Designing an antibody Fv against a FixH family protein

The target was a FixH family protein from Niallia, possibly a single domain of it. The binding site lay across several strands and their neighbouring loops.

Target sequence: MEVVIETPETIKVNEEVVIKVLVTQGDEKVEDADKVEFEINKSGEETSEKIIGRHKGDGIYFITKTFQDVGEYSVIAHVTARDMYNMPKKEFTVVPAE

Starting Fv: VH: EVQLLESGGGLVQPGGSLRLSCAASGFTFSKYAMSWVRQAPGKGLEWVSAIFGGITITYYADSVKGRFTISRDNSKNTLYLQMNSLRAEDTAVYYCARRPIGGFWAFDLWGRGTLVTVSS VL: QSVLTQPPSVSAAPGQKVTISCSGSSSIDENSFLSWYQQLPGTAPKLLIYDDDERESGIPDRFSGSKSGTSATLGITGLQTGDEADYYCGTLEDSTYAHVFGGGTKLTVL

The two are predicted to dock like this:
Amino acid sequence: MEVVIETPETIKVNEEVVIKVLVTQGDEKVEDADKVEFEINKSGEETSEKIIGRHKGDGIYFITKTFQDVGEYSVIAHVTARDMYNMPKKEFTVVPAE
Amino acid sequence: EVQLLESGGGLVQPGGSLRLSCAASGFTFSKYAMSWVRQAPGKGLEWVSAIFGGITITYYADSVKGRFTISRDNSKNTLYLQMNSLRAEDTAVYYCARRPIGGFWAFDLWGRGTLVTVSS
Amino acid sequence: QSVLTQPPSVSAAPGQKVTISCSGSSSIDENSFLSWYQQLPGTAPKLLIYDDDERESGIPDRFSGSKSGTSATLGITGLQTGDEADYYCGTLEDSTYAHVFGGGTKLTVL
């Protein structure tokens, strides 16, 4: 089971963004994941935010988020499907709106 | 023909135990997460416990942790709730409810419920 | 400490419109999954609305849902006496994977 996170590498503060994953198994789009959870952490903070994603269709799961603070962030996508688990991680930067 | 049917309710004394069953028919049971939801007489709905399509991922309301155990047997299309150390506040109608997997977070089918009365 | 707050009761005449609110400052946001259930007297709950505003199969279009900010609303138009029931909102609490229900709203059709 493959899980690919899609985010911009750079996000502006106070802009609404969509963070998503594509979940596949071979050529099949996995539309029946038991859980797709996005865990967002800002570098230097001990706590993270966990958000359950919506299925958009075609194996794509997503959340919407507006970031309030500049900094370096990561997202981990926790995906449980078909008795399998995968948790890829992607890093990105939130920059000032100017 | 698609249905859920609870059984195993009854009268029990405080500190006692009961095991509830929920028989599923007319659908592929293993493709649904299952929950128990209870309703005390004259009160609202209270979620109790959930089990995902497999048998290992389970969740419990704080009010029942350590006392109740949810389980399922996908070969028998049956959901269970083992209730131990029962208290008067556990008195309720207990519903089983199903949730489609794949990011659907609502209960699209409910059983008719089974009454549990905890009284001395 | 997640709480969904509903008015305890609402009423309106047959043919009129009613709305039922569901508020939860810590439980409702843009990523929450809001659902609505009807419980007719003496029966099990029935799903009306899922994913904030999607009608379940077989639910007439006079039932509608919406979500904005930290609140959700069930709307019912063309009220019928058969709509007298208790109505519950529900959502997933992300931090615990628990489901949370509102306290319920009794609809009376006068």

The site included an acidic stretch (E31, D32 and D34) followed by K35, a strand segment with hydrophobic I51 and I52 near basic R54, and further residues such as I63, T64, T80 and D83. Binder residues are marked VH or VL, and numbering is sequential along each chain rather than by an antibody scheme. All structures were predicted, and every verdict on binding was computed from their interfaces rather than measured. In each round, substitutions were made in the baseline, the best design up to that point.

1. The first round combined VH F52→S with VL S32→L, F33→S and Y97→S, and the modelled interaction got weaker. In the baseline, VH F52 lay against target D34, VL F33 against target I52 and R54, and VL Y97 against target K35, E37 and I52, while VL S32 had a backbone hydrogen bond with target R54. The variant could not be placed reliably and was dropped. Trading three aromatic rings for serines probably removed too much contact surface.

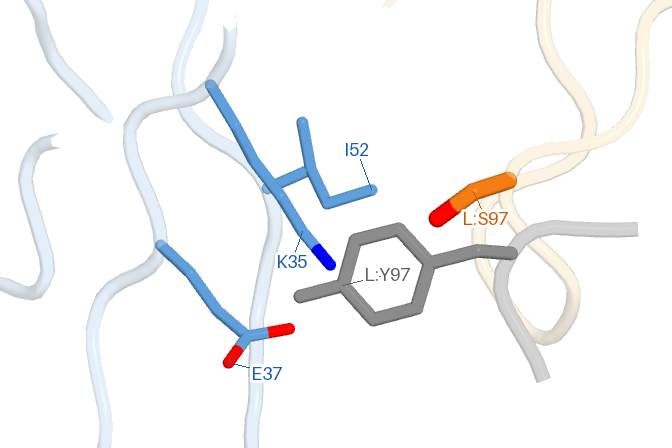
VL Y97→S beside target K35, E37 and I52, with the old side chain gray, the new one orange and target residues blue. Throughout, dashed lines are the polar contacts of just the one model drawn; the description keeps to bonds found in a majority of the models.

2. VL F33→D and L92→I together were predicted to stabilize the complex. VL D33 gave up the ring's contacts with target I52 and R54 and found no steady partner, while VL I92 stayed against target I52. Backbone hydrogen bonds appeared from VH G102 to target H55 and from VL E30 to target R54, so the gain may have come from the loops settling differently. Both substitutions entered the baseline.

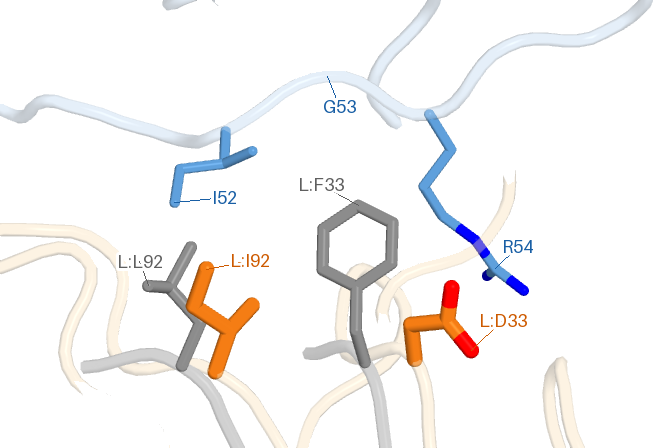
VL F33→D and L92→I with target I52, G53 and R54.

3. With VH G53→D and I101→T, the modelled interface deteriorated sharply. VH G53 had made a backbone hydrogen bond to target D34, and VH I101 had rested on target D32 and D34. No dependable binding arrangement emerged, and the pair was discarded. A new carboxylate beside this acidic stretch was plausibly repelled, although the threonine may also have contributed.

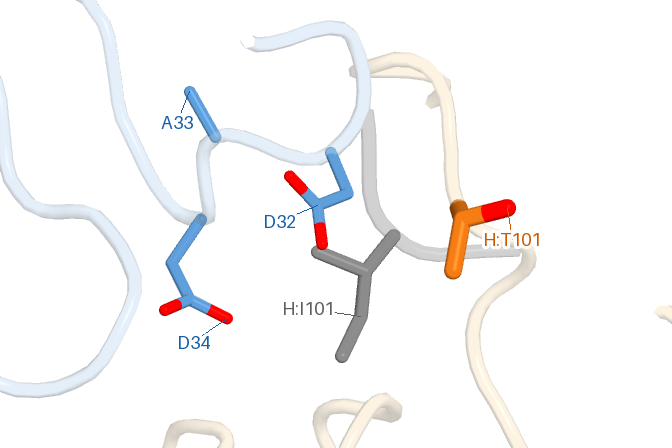
VH I101→T near target D32, A33 and D34.

4. VH I101→V, VL I92→K and VL D94→A were predicted to destabilize the complex. The shorter VH V101 no longer held target D32 and D34, and neighbouring VH G102 lost its backbone hydrogen bond with target A33. VL K92 still lay against target I52, but VL A94 only grazed that residue. Contact seemed to have loosened on both chains, and the baseline stood.

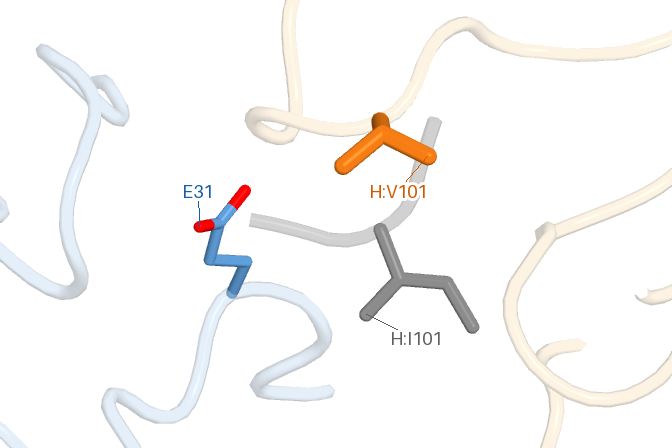
VH I101→V near target E31, with the old binder laid onto the new pose.

5. After VL I92→H and Y97→E, the modelled interaction got much weaker. Both original side chains had covered target I52, and the tyrosine had also contacted target K35 and hydrogen-bonded to target E37. The variant had no trustworthy pose and was set aside. Polar replacements probably suited the isoleucine poorly, and the glutamate may have been repelled by target E37.

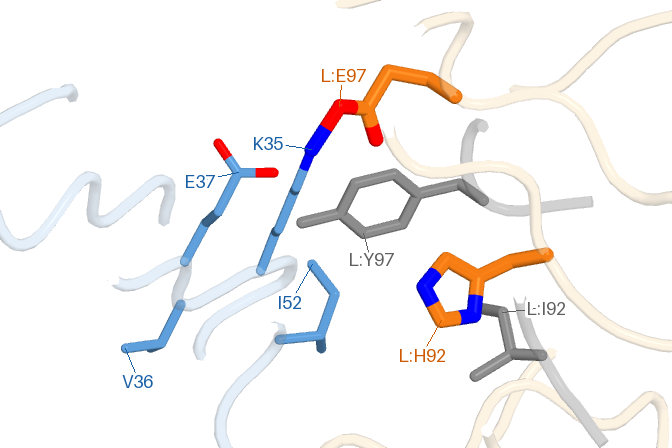
VL Y97→E and I92→H with target K35, V36, E37 and I52.

6. This round paired VH I57→L with VL Y97→R, and the modelled interface deteriorated greatly. VH I57 had leaned on target T80, and VL Y97 on target K35 and I52. The prediction did not settle on a pose, and neither substitution was kept. Arginine would have replaced an aromatic surface with a positive charge near target K35, a possible cost that could not be separated from the leucine's effect.

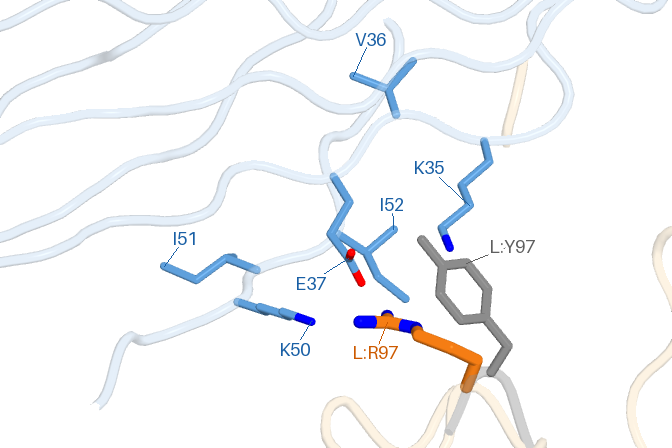
VL Y97→R near target K35, E37, K50 and I52, with the variant laid onto the earlier design's pose.

7. VH F52→L with VL I92→L was predicted to destabilize the complex severely. The old residues had contacted target D34 and I52 respectively, and the variant's position was too uncertain to read new contacts. Because the starting design had accommodated VL L92, suspicion fell mainly on losing the flat ring of VH F52. The baseline was retained.

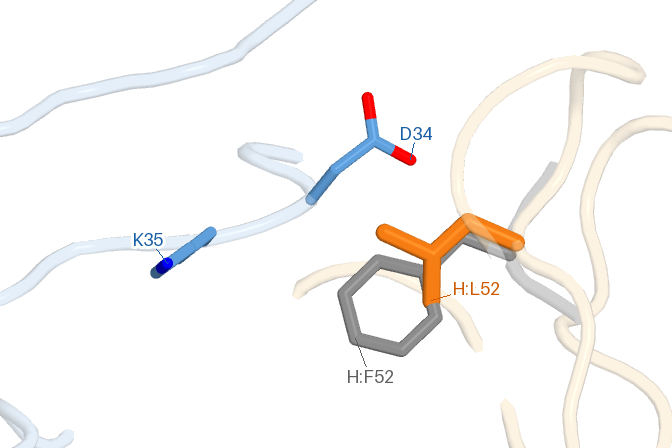
VH F52→L beside target D34 and K35.

8. VH P100→R and I101→P, together with VL E56→P and Y97→F, left the modelled interaction about unchanged. VL F97 kept its contacts with target K35 and I52 but lacked the hydroxyl that had bonded to target E37. VH P101 merely brushed target E31, and VH R100 and VL P56 had no steady partners. VH F52 gained contact with target K35 and T80, and VH R99 bonded to the backbone of target D34, while VH G102 released target H55 and VL I92 released target I52. Gains and losses apparently cancelled, and nothing was carried forward.

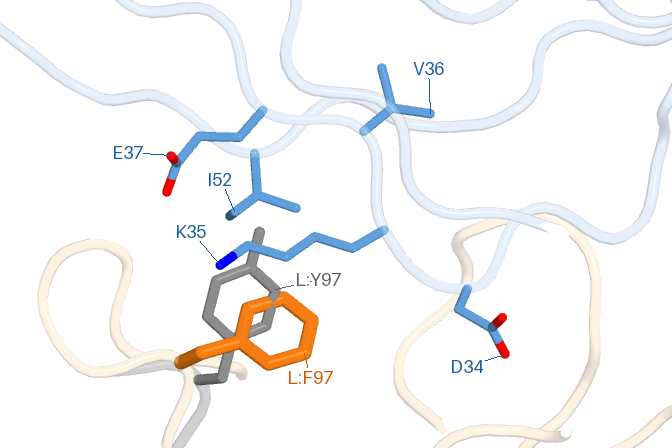
VL Y97→F with target K35, E37 and I52.

9. When VH F52→L was combined with VL N31→G, the modelled interaction became far weaker. VL N31 had sat against target I51 and I63 and hydrogen-bonded to the backbone of target T64, work for which glycine has no side chain. No reliable pose was found, and the pair was dropped. Since VH F52→L had also featured in round 7, the glycine's own cost remained unclear.

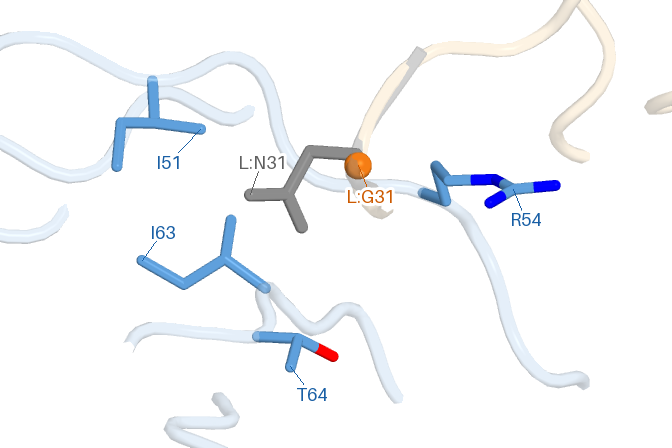
VL N31→G near target I51, R54, I63 and T64, with the variant laid onto the earlier design's pose.

10. VH W105→R and VL N31→V made the modelled interface deteriorate markedly. The tryptophan had covered target I52, where a charged arginine was probably a poor substitute. Valine offered a nonpolar surface but could not reproduce the asparagine's hydrogen bond to target T64. The variant could not be positioned with confidence, and the baseline stayed.

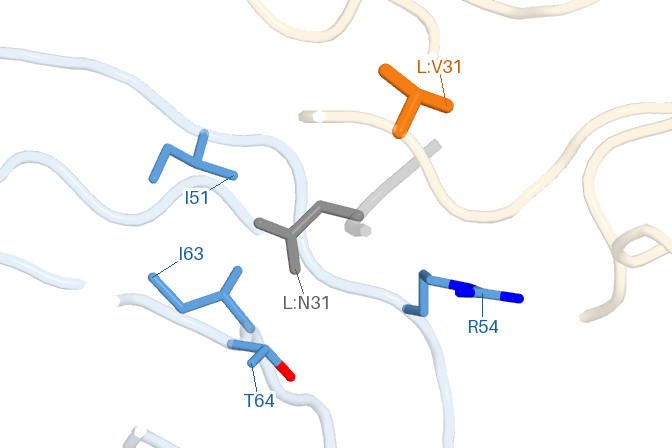
VL N31→V near target I51, R54, I63 and T64, with the variant laid onto the earlier design's pose.

11. With VH K31→R and VL D33→A, the modelled interaction got stronger. Neither old residue had a steady target contact. VH R31 formed a salt bridge with target D32, despite lying near positive target R82, and VL A33 nestled against target R54. VH R99 engaged target D34 and VH F52 reached target K35. These gains apparently outweighed lost links from VH I101, VH G102 and VL D51 to target D34, A33 and R54 respectively. The variant became the baseline.

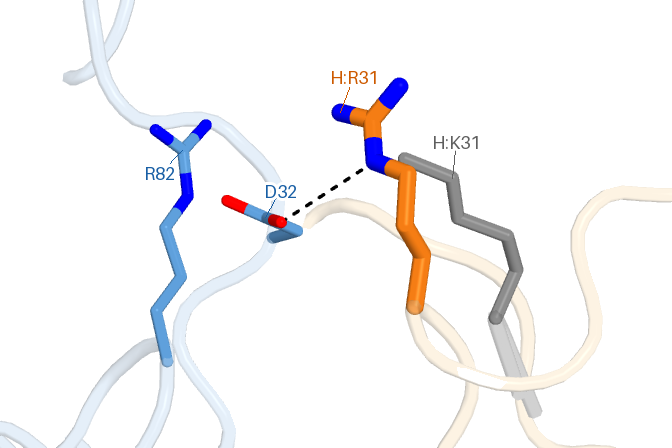
VH K31→R with target D32 and R82.

12. This round introduced VH G53→S, VL D29→N and VL Y97→F, and the modelled interface improved. VH S53 kept the backbone hydrogen bond to target D34 and added one through its side chain, a small hydroxyl being a natural partner for a carboxylate. VL F97 retained target K35 and I52 but left target E37, and VL N29 made no lasting contact. The serine offered the likeliest explanation, though it was not tested alone. All three were kept.

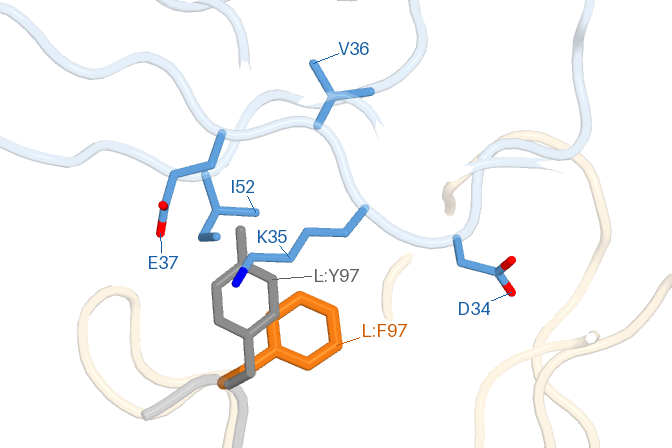
VL Y97→F beside target D34, K35, E37 and I52.

13. VL S32→Q, D51→Q and F97→D were predicted to destabilize the complex greatly. Target R54 lost its backbone hydrogen bond with VL S32, its contact with VL A33 and its salt bridge with VL D51, which the baseline had regained. VL D97 formed a salt bridge with target K35 but no longer covered target I52. The new ion pair apparently could not repay these losses, and the variant was discarded.

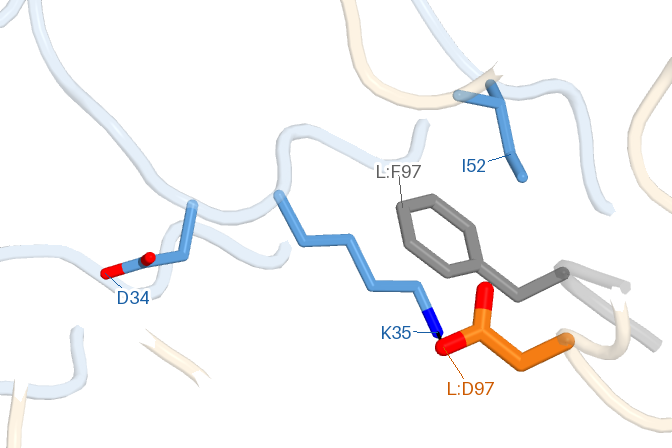
VL F97→D with target D34, K35 and I52.

14. VH F52→P came with VL A33→F, D52→L and D94→E, and the modelled interaction got much weaker. Where VH F52 had spanned target D34, K35 and T80, proline reached only the first. VL L52 lost the salt bridge to target R54, and VL E94 only skimmed target K50. VL F33 did lie against target I52 and R54, and VH T56 gained hydrogen bonds to target D83, but these seemed insufficient compensation. None of the substitutions was retained.

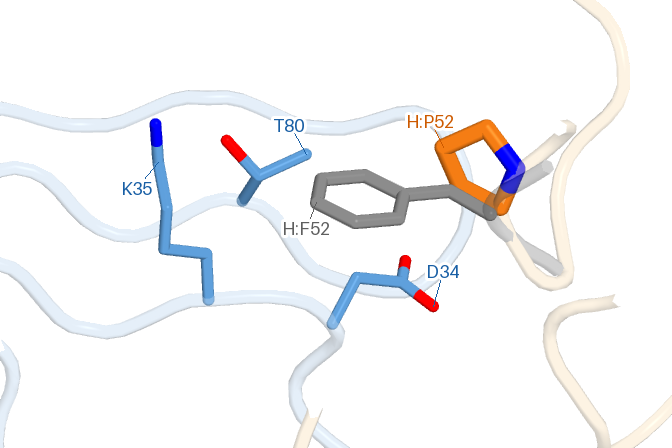
VH F52→P beside target D34, K35 and T80.

15. Following VH R99→V, VL S32→T and VL D51→Y, the modelled interface deteriorated sharply. Valine lost all of the arginine's hold on target D34, including a salt bridge and a hydrogen bond to its backbone. VL Y51 touched target R54 but could not pair with its charge, whereas VL T32 preserved the backbone hydrogen bond there. Removing salt bridges from both chains was the probable cause, and the baseline stood.

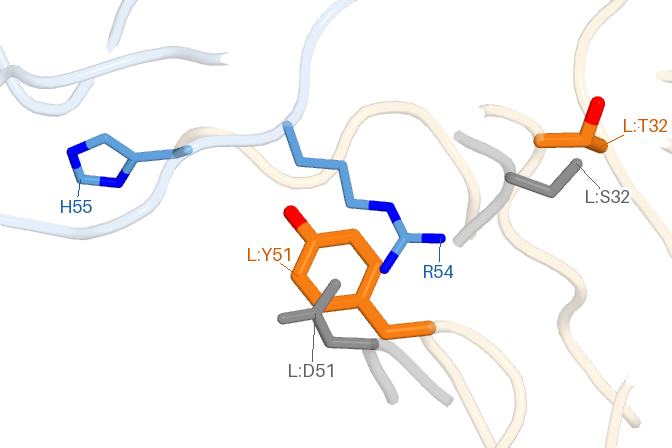
VL D51→Y and S32→T with target R54 and H55.

16. VH I55→L, T56→G and G103→D, with VL I92→L, were predicted to stabilize the complex. VH L55 turned a glancing contact with target D83 into close packing and a backbone hydrogen bond. The other new residues had no steady target contacts, yet VH F104, next to the new aspartate, now lay against target K35, V36 and I52. The loops may have been reshaped, at the price of contacts from VH I101 to target E31 and from VL A33 to target R54. The whole set was carried forward.

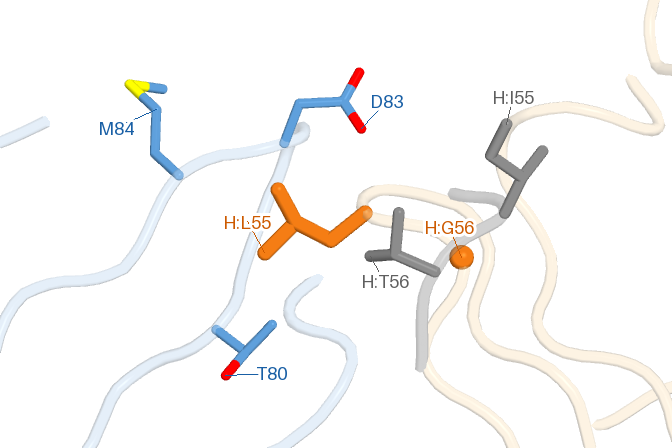
VH I55→L and T56→G near target T80, D83 and M84, with the old binder laid onto the new pose.

17. With VH S53→Y and VL N31→L, S32→K and A33→V, the modelled interaction became far weaker. VH S53, VL N31 and VL S32 had supplied hydrogen bonds to target D34, T64 and R54 respectively. No credible pose remained, and the set was rejected. Tyrosine may have been too bulky for the serine's place, leucine lacked the asparagine's amide, and lysine may have been repelled by target R54.

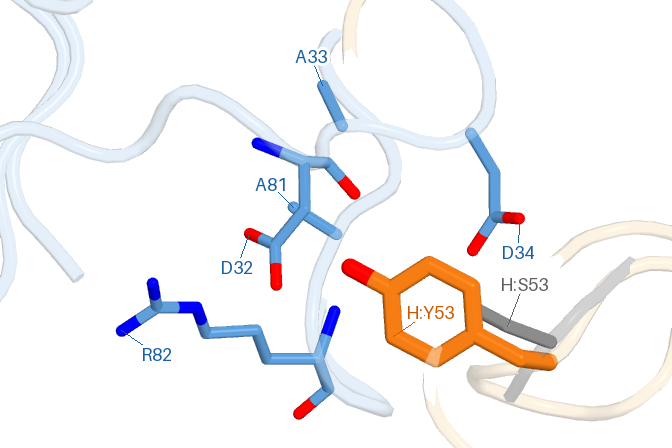
VH S53→Y near target D32, D34 and R82, with the variant laid onto the earlier design's pose.

18. VH F52→K and VL D52→E were predicted to destabilize the complex severely. VL E52 preserved the salt bridge to target R54. VH K52 hydrogen-bonded to the backbone of target D34 but abandoned target K35 and T80. Target D34 also lost its backbone hydrogen bonds with VH S53 and R99 and its salt bridge with the latter. The lysine thus seemed to disrupt an existing network, although its charge looked complementary. The baseline was kept.

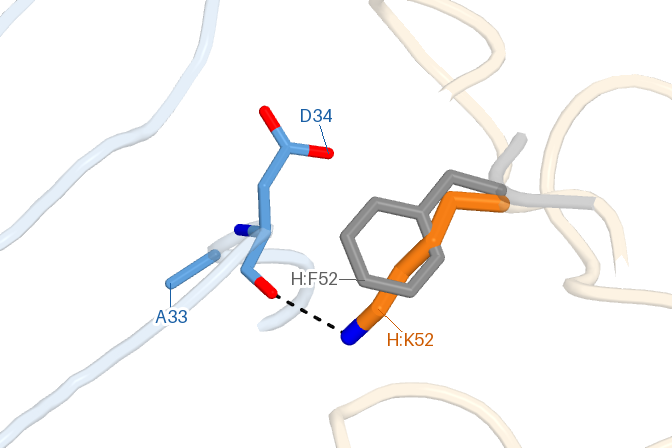
VH F52→K near target A33 and D34, with the old binder laid onto the new pose.

The best design overall came from round 16. Its interface was modelled with confidence, and its predicted interaction was far stronger than at the start. It carried VH K31→R, G53→S, I55→L, T56→G and G103→D, and VL D29→N, F33→A and Y97→F, with VL position 92 back at leucine.

Final Fv: VH: EVQLLESGGGLVQPGGSLRLSCAASGFTFSRYAMSWVRQAPGKGLEWVSAIFSGLGITYYADSVKGRFTISRDNSKNTLYLQMNSLRAEDTAVYYCARRPIGDFWAFDLWGRGTLVTVSS VL: QSVLTQPPSVSAAPGQKVTISCSGSSSINENSALSWYQQLPGTAPKLLIYDDDERESGIPDRFSGSKSGTSATLGITGLQTGDEADYYCGTLEDSTFAHVFGGGTKLTVL

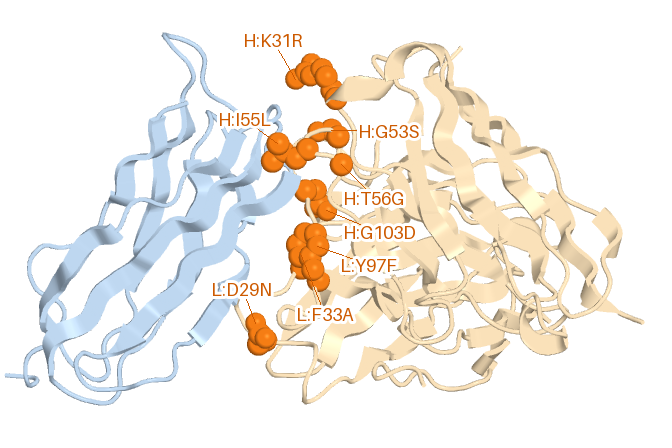
The final complex, with the target pale blue, the binder pale orange and side chains that differ from the start as orange spheres.

Along the target's acidic stretch, the predictions favored positive and hydrogen-bonding partners: VH R31 for target D32, and VH R99 and a small VH S53 for target D34. Beside them they favored phenylalanine at VH 52, spanning target D34, K35 and T80. Target I52 was best covered by the aromatic rings of VH F104, VH W105 and VL F97, where a tyrosine hydroxyl appeared dispensable. Target R54 was matched by acidic VL D51 and D52 and a backbone hydrogen bond with VL S32. The amide of VL N31 held target T64, and VH L55 fitted against target D83.

The predictions disfavored variants that replaced the ring at VH 52, put serine or a charge at VL 97, placed an acidic or bulky residue at VH 53, or substituted away VL N31 or the charged partners of target D34 and R54. Because every round changed several residues at once, these preferences remained inferences about individual positions.